The target is an integrase from a Hyphomicrobiales bacterium, possibly a single domain of it: MTKGEAEKAIRQLCHQWRRAEGYSHTPVTDLNFSAFYDWLARNHGAKLEFKTTSDVRYNVQTWFDREFRRP

The starting binder is a nanobody, numbered sequentially along its chain: QVQLVESGGGLVQSGDSLRLSCTASGRISDLLIMGWYRQAPGKRRELVADISNGDITVYADSVKGRFTISRDNTKDTVYLQMNSLKPEDTAVYYCNALDQETREDYWGKGTQVTVSS

Modelled complex:
């Protein structure tokens, strides 16, 4: 899939992950990126198969941080 | 404000199917996620399935392969097709929607699903 398609899906999956894992009431500053990334790889690994010149995990962390409005 | 109305619950036998519907009304632009939770007596409310406005689905492990969630954005409606129902699926099923901008959840009043053996 393209990077743009992956970005849209993964940004939506951030919120679906939070709800599926019971973190809906966890402050956004306490949400664990590594936990999200591991969940994403286990449950939606195809979304990590996009072409990029940079590190896939780095892109995903950037999108995660943006979705939860983290500095 | 968004209002969610569920329909389609009822009493069925083990192995039967049901289809739940939930329609959003009011200020319904920007619903990022619509989905279904359930709560059985004495248990916590748990996610059953949800679907994003990009058609990304998530299912609880206990319903994978039996339940299918879908969304019709032209009608602001989410559906849950429940096949091969088991007595352990007995619960009140609640529609939920997540506002994309405010990140507020909206909840329906729930619809009872009862599966007899």
């Amino acid at each position: 899939m393209t990077k743009g398609e992956a970005e849209k899906a993964i940004r939506q999956l951030c919120h679906q992950w939070r709800r599926a894992e019971g973190y809906s009431h966890t402050p956004v500053t306490d949400l664990n990126f590594s936990a999200f990334y591991d969940w994403l790889a286990r449950n939606h690994g195809a979304k990590l198969e996009f072409k990029t010149t940079s590190d896939v995990r780095y892109n995903v962390q950037t999108w995660f941080d943006r979705e939860f409005r983290r500095p | 404000q968004v209002q969610l109305v569920e329909s389609g619950g009822g009493l069925v036998q083990s192995g039967d199917s049901l289809r739940l519907s939930c329609t959003a009304s009011g200020r319904i632009s920007d619903l990022l996620i619509m989905g279904w939770y359930r709560q059985a007596p004495g248990k916590r409310r748990e996610l059953v399935a949800d679907i994003s406005n990009g058609d990304i689905t998530v299912y609880a492990d206990s319903v994978k392969g039996r339940f299918t969630i879908s969304r019709d954005n032209t009608k602001d409606t989410v559906y849950l097709q429940m096949n091969s129902l088991k007595p352990e699926d007995t619960a009140v099923y609640y529609c939920n929607a997540l506002d994309q901008e405010t990140r507020e959840d909206y909840w329906g009043k729930g619809t009872q699903v009862t599966v007899s053996s």

All structures and binding effects here are computed, and would need experiments to confirm them.

The first round makes the swap S52T in the binder's CDR2 loop, where Ser52 rests against the target's Gln12 and hydrogen-bonds to it. Would the variant bind more weakly than the starting design, or more strongly?

More strongly, by prediction, and it becomes the current lead. Thr52 keeps both interactions with Gln12 and also meets the target's Gln16, one helical turn along. Threonine retains the hydroxyl and adds a methyl group, which probably fills a little spare room against the helix.

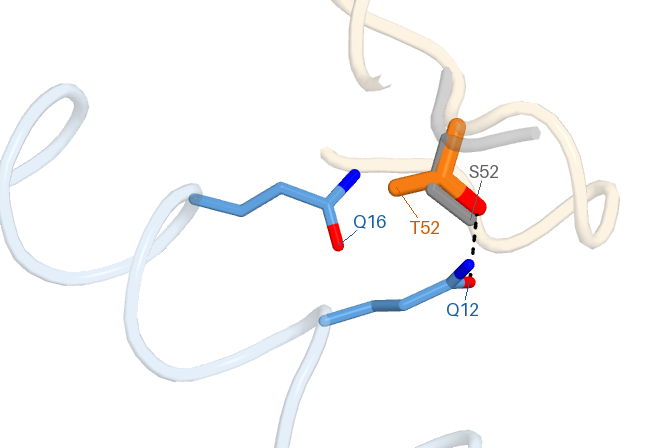
S52T beside the target's Gln12 and Gln16, with the old side chain in gray, the new one in orange and target residues in blue. These views use one predicted model apiece and draw its polar contacts as dashes; the text follows the consensus of the predictions, so the two can differ.

V58I changes a CDR2 valine lying against the target's Gln16 and Trp39, while L98N changes a CDR3 leucine that grazes its His15 and Arg19. Which binds more tightly, this variant or the current lead?

The current lead is predicted to, so neither swap is kept. Ile58 reaches the same partners as valine, and Asn98 brushes only Arg19. Extra bulk at 58 or lost hydrophobic surface at 98 could be responsible.

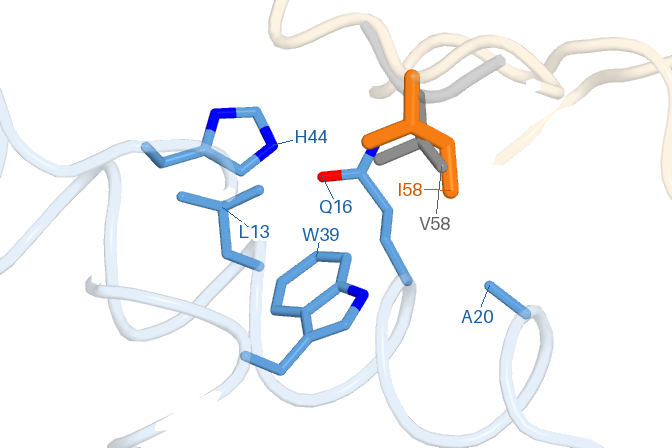
V58I among the target's Leu13, Gln16, Ala20, Trp39 and His44.

Arg103 in CDR3 leans on the target's His15, hydrogen-bonds to it and forms a salt bridge with its Glu67. Does R103H make the binder less effective?

No, it is computed to be about equally effective, and the lead stands. His103 still lies against His15 but makes neither polar interaction. Those bonds may be worth little overall, as is common where water competes for charged groups.

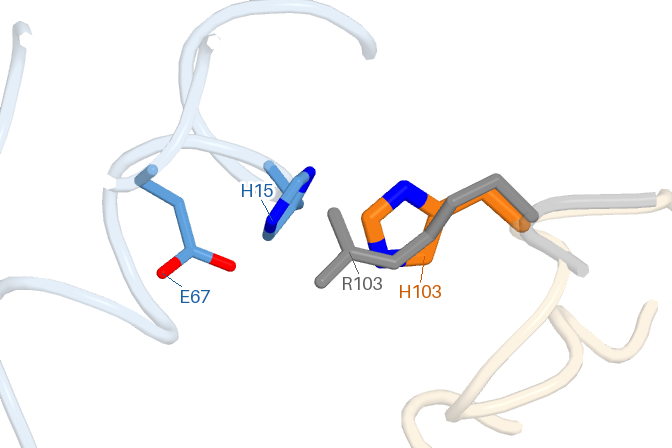
R103H with the target's His15 and Glu67.

R103L replaces the same arginine, partner of the target's His15 and Glu67, with a purely hydrophobic side chain. Is this variant worth synthesizing for tighter binding?

Probably not, since predicted binding is about the same, and Arg103 stays. Leu103 rests on His15 without the hydrogen bond or salt bridge. With three quite different residues performing alike, covering His15 may be all that is needed here.

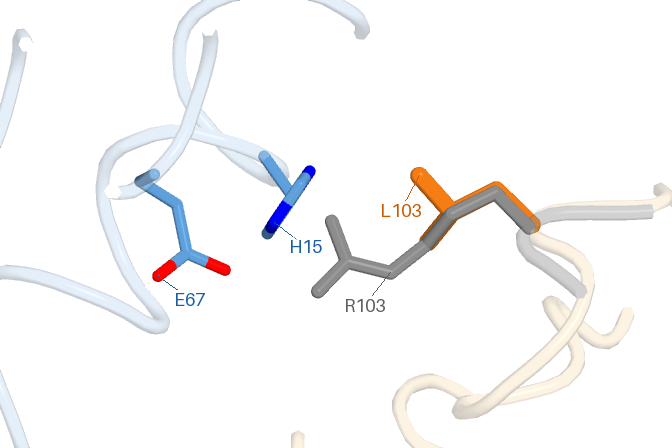
R103L with the target's His15 and Glu67.

The next round pairs I33L with I56L. Ile33 in CDR1 touches the target's His15 and Arg19, while Ile56 in CDR2 sits against its Ala9, Leu13 and Gln16, with a backbone hydrogen bond to Gln16. How is binding affected?

Very negatively in the prediction, and both swaps are dropped. Leu33 adds contact with Gln16, while Leu56 stops resting on that residue but keeps its other interactions. Such small shifts do not explain so large a loss. Isoleucine branches closer to the backbone than leucine, and that shape may matter at either site.

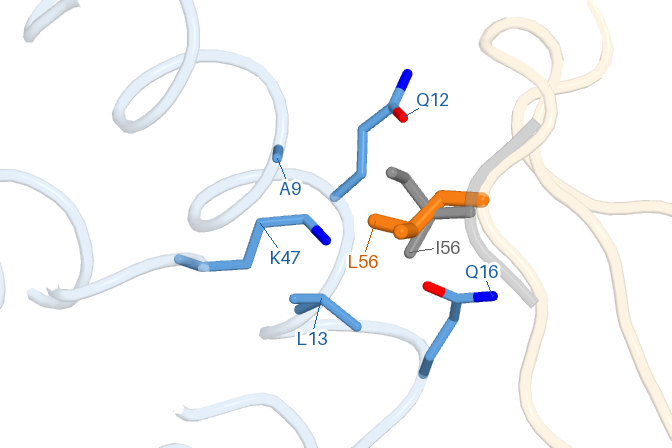
I56L among the target's Ala9, Gln12, Leu13, Gln16 and Lys47.

G54A adds a methyl group to Gly54, a CDR2 residue that only skims the target's Gln12. Would binding be weaker than in the current lead, or stronger?

Probably neither, as the two are modelled as roughly equal, and the swap is not kept. Ala54 comes just within reach of the target's Lys8 and Gln12. A methyl seems too short to bury useful surface.

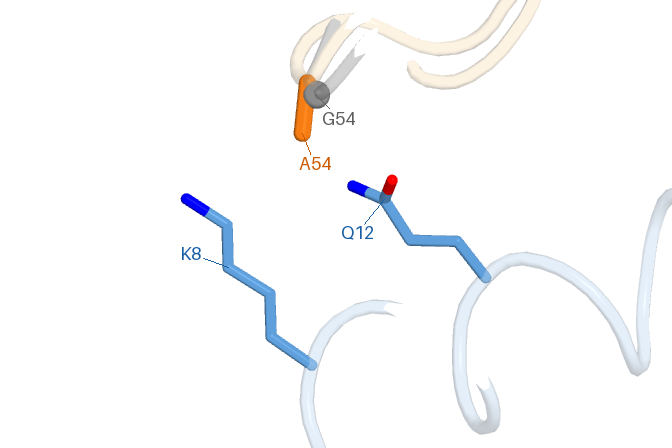
G54A near the target's Lys8 and Gln12.

I56D puts a charge where the binder's Ile56 meets the target's Ala9, Leu13 and Gln16, and R103G removes the side chain that engages its His15 and Glu67. Between this variant and the current lead, which binds more tightly?

The lead, by a wide predicted margin. Asp56 keeps the backbone bond to Gln16 and gains a salt bridge to the target's Lys47, but gives up the hydrophobic contacts. Gly103 has no lasting partner, and the binder's Asp50 loses its salt bridge to the target's Arg19. The new charge pair apparently cannot repay these losses, though the cost cannot be divided between the swaps.

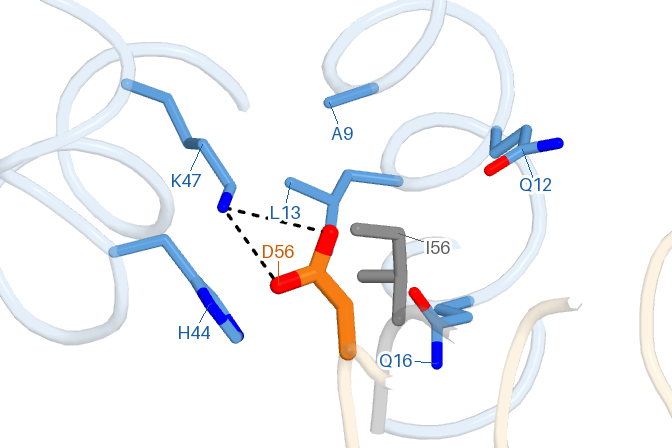
I56D among the target's Ala9, Gln12, Leu13, Gln16, His44 and Lys47.

G54I places a branched hydrophobic side chain on the binder's Gly54, which hardly reaches the target's Gln12. Does it make the binder less effective?

No, it is predicted to be more effective, and G54I joins S52T in the current lead. Ile54 settles against the target's Lys8 and Gln12, and the binder's framework residues Tyr37 and Leu47 gain contact with the target's Arg19. Isoleucine probably spans a gap that alanine could not, reaching the nonpolar stems of two long polar side chains.

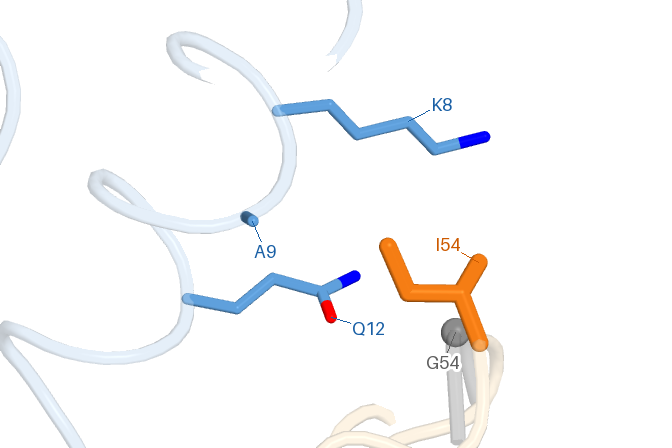
G54I near the target's Lys8, Ala9 and Gln12.

The binder's Ile56 covers the target's Ala9 and Leu13 and makes a backbone hydrogen bond to its Gln16. Is I56T, a smaller and more polar side chain with similar branching, worth making for tighter binding?

No, it is expected to bind far worse, so Ile56 stays. Thr56 holds on to Leu13 and the backbone bond but lets go of Ala9, which the binder's Ile54 now touches. Because this swap comes alone, it is good evidence that the patch prefers a full hydrophobic partner.

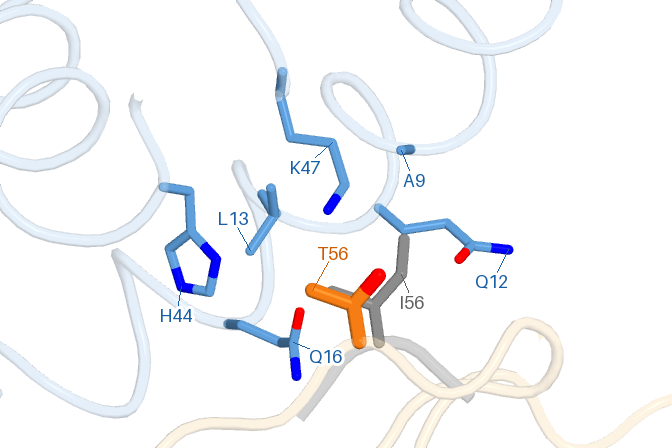
I56T among the target's Ala9, Gln12, Leu13, Gln16, His44 and Lys47.

The binder's Thr52 nestles against the target's Gln12 and Gln16 and hydrogen-bonds to Gln12. What does T52Y do to binding?

Predicted binding falls sharply, and the swap is discarded. The variant cannot be placed reliably on the target, so its contacts are unknown. Tyrosine also has a hydroxyl, but carries it at the far end of a ring that is probably too large for this spot.

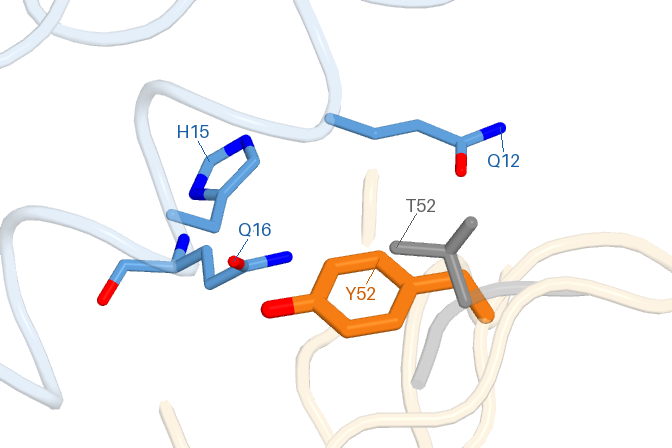
T52Y with the target's Gln12, His15 and Gln16.

T52E exchanges that same threonine, beside the target's Gln12 and Gln16, for a flexible, negatively charged side chain. Would the variant bind more weakly than the current lead, or more strongly?

Much more weakly, the prediction says, and Thr52 remains. No dependable bound arrangement emerges. Glutamate can accept hydrogen bonds from glutamine, but its length, and perhaps its charge so near the binder's Asp50, may outweigh that.

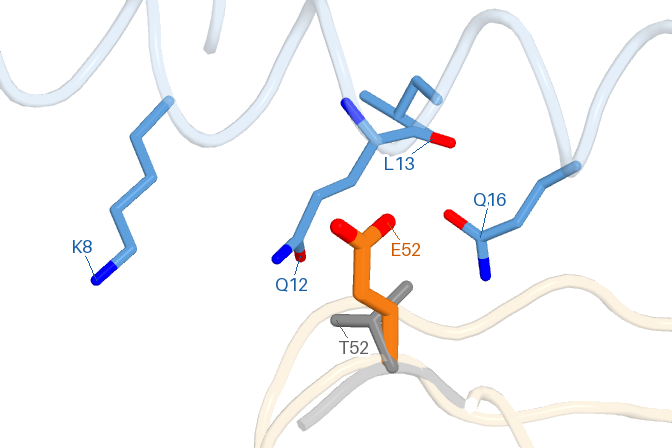
T52E laid onto the earlier design's pose, with the target's Lys8, Gln12, Leu13 and Gln16.

D50H and T52L come together in CDR2. Asp50 hydrogen-bonds to the target's Gln16 and forms a salt bridge with its Arg19, while Thr52 contacts its Gln12 and Gln16. Which holds the target more tightly, the variant or the current lead?

The lead is computed to bind far better and is retained. The variant's position on the target is uncertain. Histidine removes the negative charge facing Arg19, and leucine adds bulk while removing a hydroxyl, so either could do the damage.

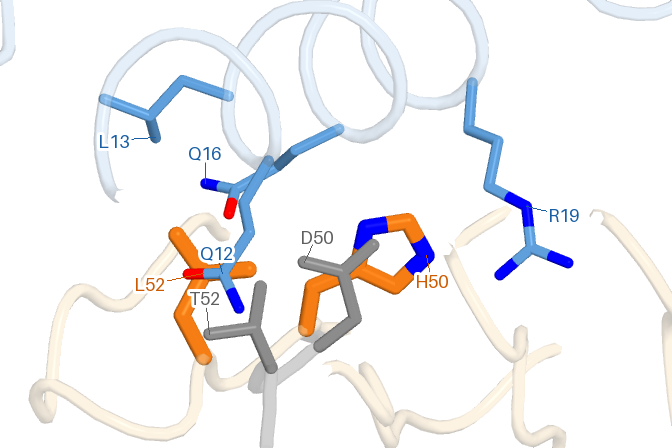
T52L and D50H with the target's Gln12, Leu13, Gln16 and Arg19.

Leu32 in CDR1 lies across the target's Gln12 and His15. Does L32S leave the binder less effective?

Yes, far less by prediction, so leucine stays. Ser32 merely brushes Gln12. The binder's Ile33 and Leu47 also lose contact with the target's Arg19, although its own Tyr37 gains a hydrogen bond there. The binder's Arg103 trades its hydrogen bond with His15 for one to the backbone of the target's Glu67. Leucine's bulk probably helps seat the surrounding interface, and the new polar bonds do not appear to compensate.

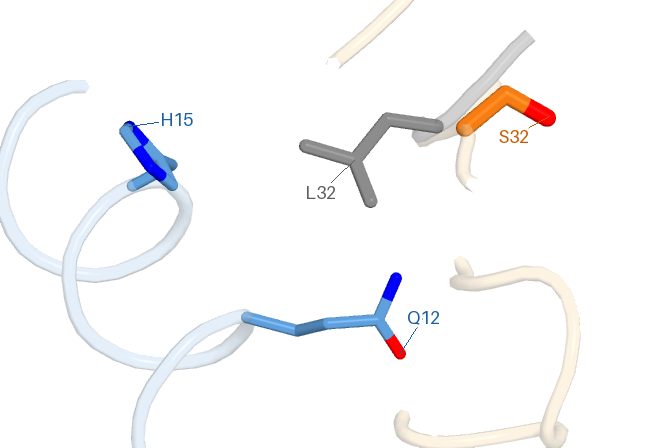
L32S beside the target's Gln12 and His15.

D50W puts a large aromatic group in place of the aspartate bonded to the target's Gln16 and Arg19, while I56V trims the isoleucine over its Ala9 and Leu13. Is the pair worth synthesizing for tighter binding?

No, modelled binding is far worse, and the lead is unchanged. There is no trustworthy complex from which to read contacts. Tryptophan cannot form the salt bridge and may crowd the site, while valine may cover the hydrophobic patch less fully, but neither is tested alone.

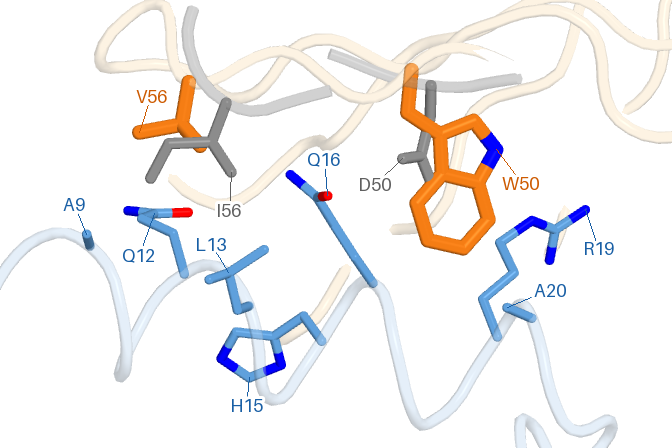
I56V and D50W with the target's Ala9, Gln12, Leu13, His15, Gln16, Arg19 and Ala20.

In the current lead, Ile33 rests on the target's His15, Gln16 and Arg19. How does binding respond to I33R?

Very badly, according to the prediction, and the swap is set aside. The variant has no clearly defined binding position. A plausible reason is that a long, positive side chain both crowds the helix and repels Arg19, whereas isoleucine offers a compact, neutral surface.

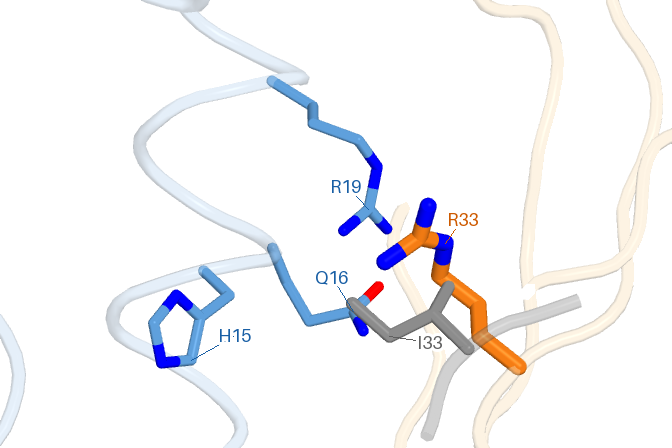
I33R with the target's His15, Gln16 and Arg19.

T52W brings an indole ring to the place where the binder's Thr52 meets the target's Gln12 and Gln16. Would this weaken binding or strengthen it?

It is predicted to weaken it greatly, so threonine is kept. Again the bound geometry cannot be trusted. Tyrosine, glutamate and tryptophan differ in chemistry but are all larger than threonine, which points to limited space as the shared problem.

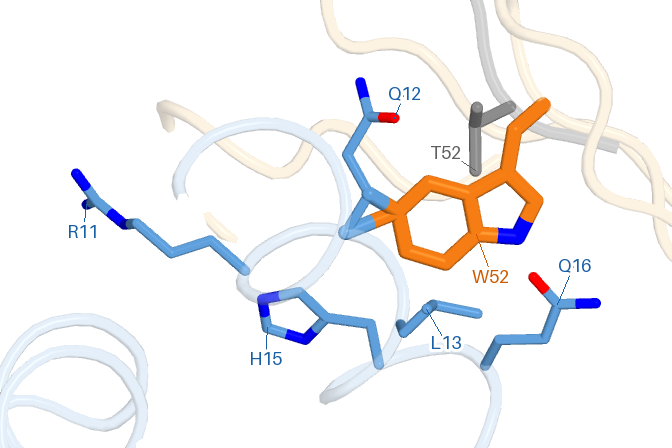
T52W among the target's Arg11, Gln12, Leu13, His15 and Gln16.

This round combines I51L with R103H. Ile51 in CDR2 only grazes the target's Gln16, while Arg103 hydrogen-bonds to its His15 and pairs with its Glu67. Which binds more tightly, the variant or the current lead?

The variant is predicted to, and it takes the lead with both swaps. Leu51 still just skims Gln16, and His103 rests on His15 without arginine's polar bonds, so the contacts do not explain the gain. R103H alone was neutral in an earlier lead, which hints that Leu51 may adjust how CDR2 sits, but the benefit could depend on the combination.

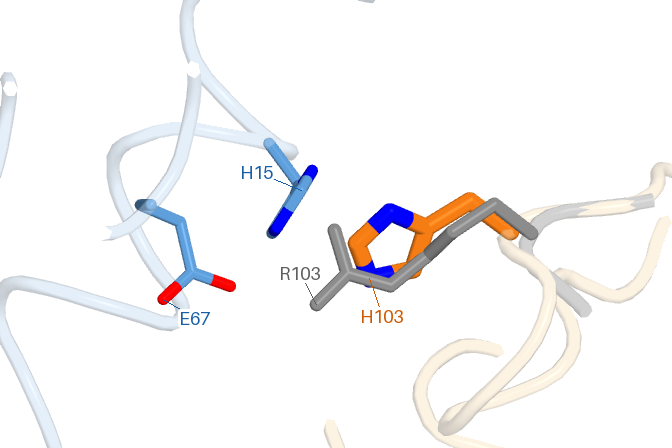
R103H beside the target's His15 and Glu67.

I56S and T57S alter neighbors in CDR2. Ile56 covers the target's Ala9 and Leu13 and has a backbone bond to its Gln16, while Thr57 lightly touches its Gln16 and His44. Do these swaps make the binder less effective?

Yes, computed binding is much weaker, and neither is kept. Ser56 retains the backbone bond and adds hydrogen bonds to Gln16 and His44 but leaves the hydrophobic patch, and Ser57 only brushes Gln16. The binder's Thr52 loses its hold on the target's Gln12, and Ile54 shifts from the target's Lys8 to Ala9. The binder's Ile33 and Val58 gain contact with the target's Gln16 and Ala20, respectively. Given the I56T result, losing isoleucine is the likelier cause, though T57S may contribute.

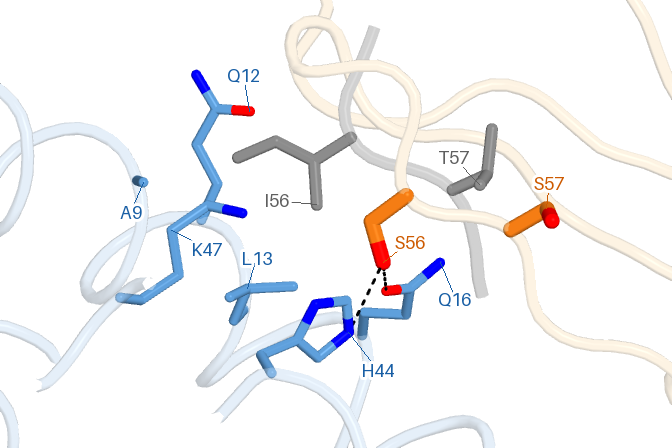
I56S and T57S among the target's Ala9, Gln12, Leu13, Gln16, His44 and Lys47.

The best design carries I51L, S52T, G54I and R103H. It is predicted to bind far better than the starting nanobody, and its interface is modelled with confidence.

Its sequence is: QVQLVESGGGLVQSGDSLRLSCTASGRISDLLIMGWYRQAPGKRRELVADLTNIDITVYADSVKGRFTISRDNTKDTVYLQMNSLKPEDTAVYYCNALDQETHEDYWGKGTQVTVSS

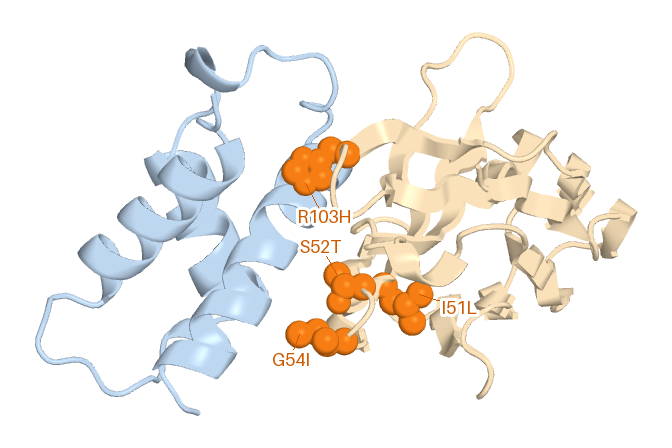
The whole final complex, with the target in pale blue, the binder in pale orange and the side chains that differ from the start as orange spheres.

Against this target, the predictions favor a close fit along the helical face running from its Lys8 to Ala20, with CDR2 doing much of the work. They favor a small hydroxyl-bearing threonine at binder position 52 for the target's Gln12 and Gln16, a hydrophobic side chain at 54 long enough to reach its Lys8 and Gln12, and isoleucine at 56 over its Ala9 and Leu13. In CDR1, they favor hydrophobic Leu32 and Ile33.

The best design also surrounds the target's Arg19 with salt bridges from Asp50 and Asp105, a hydrogen bond from Asn96, and contacts from Ile33, Tyr37 and Leu47, although most of these are not tested individually. Binder position 103 is more forgiving, accepting arginine, histidine or leucine against the target's His15. Leucine at 51 is favored in company with His103.

The predictions argue against large side chains at binder position 52, a positive charge at 33, and small polar residues at 32 or 56. Replacing Asp50 also looks risky, though that evidence comes only from paired swaps. Wherever a variant gives up hydrophobic contact at 32 or 56 and gains hydrogen bonds or a salt bridge, the predictions prefer the original hydrophobic fit.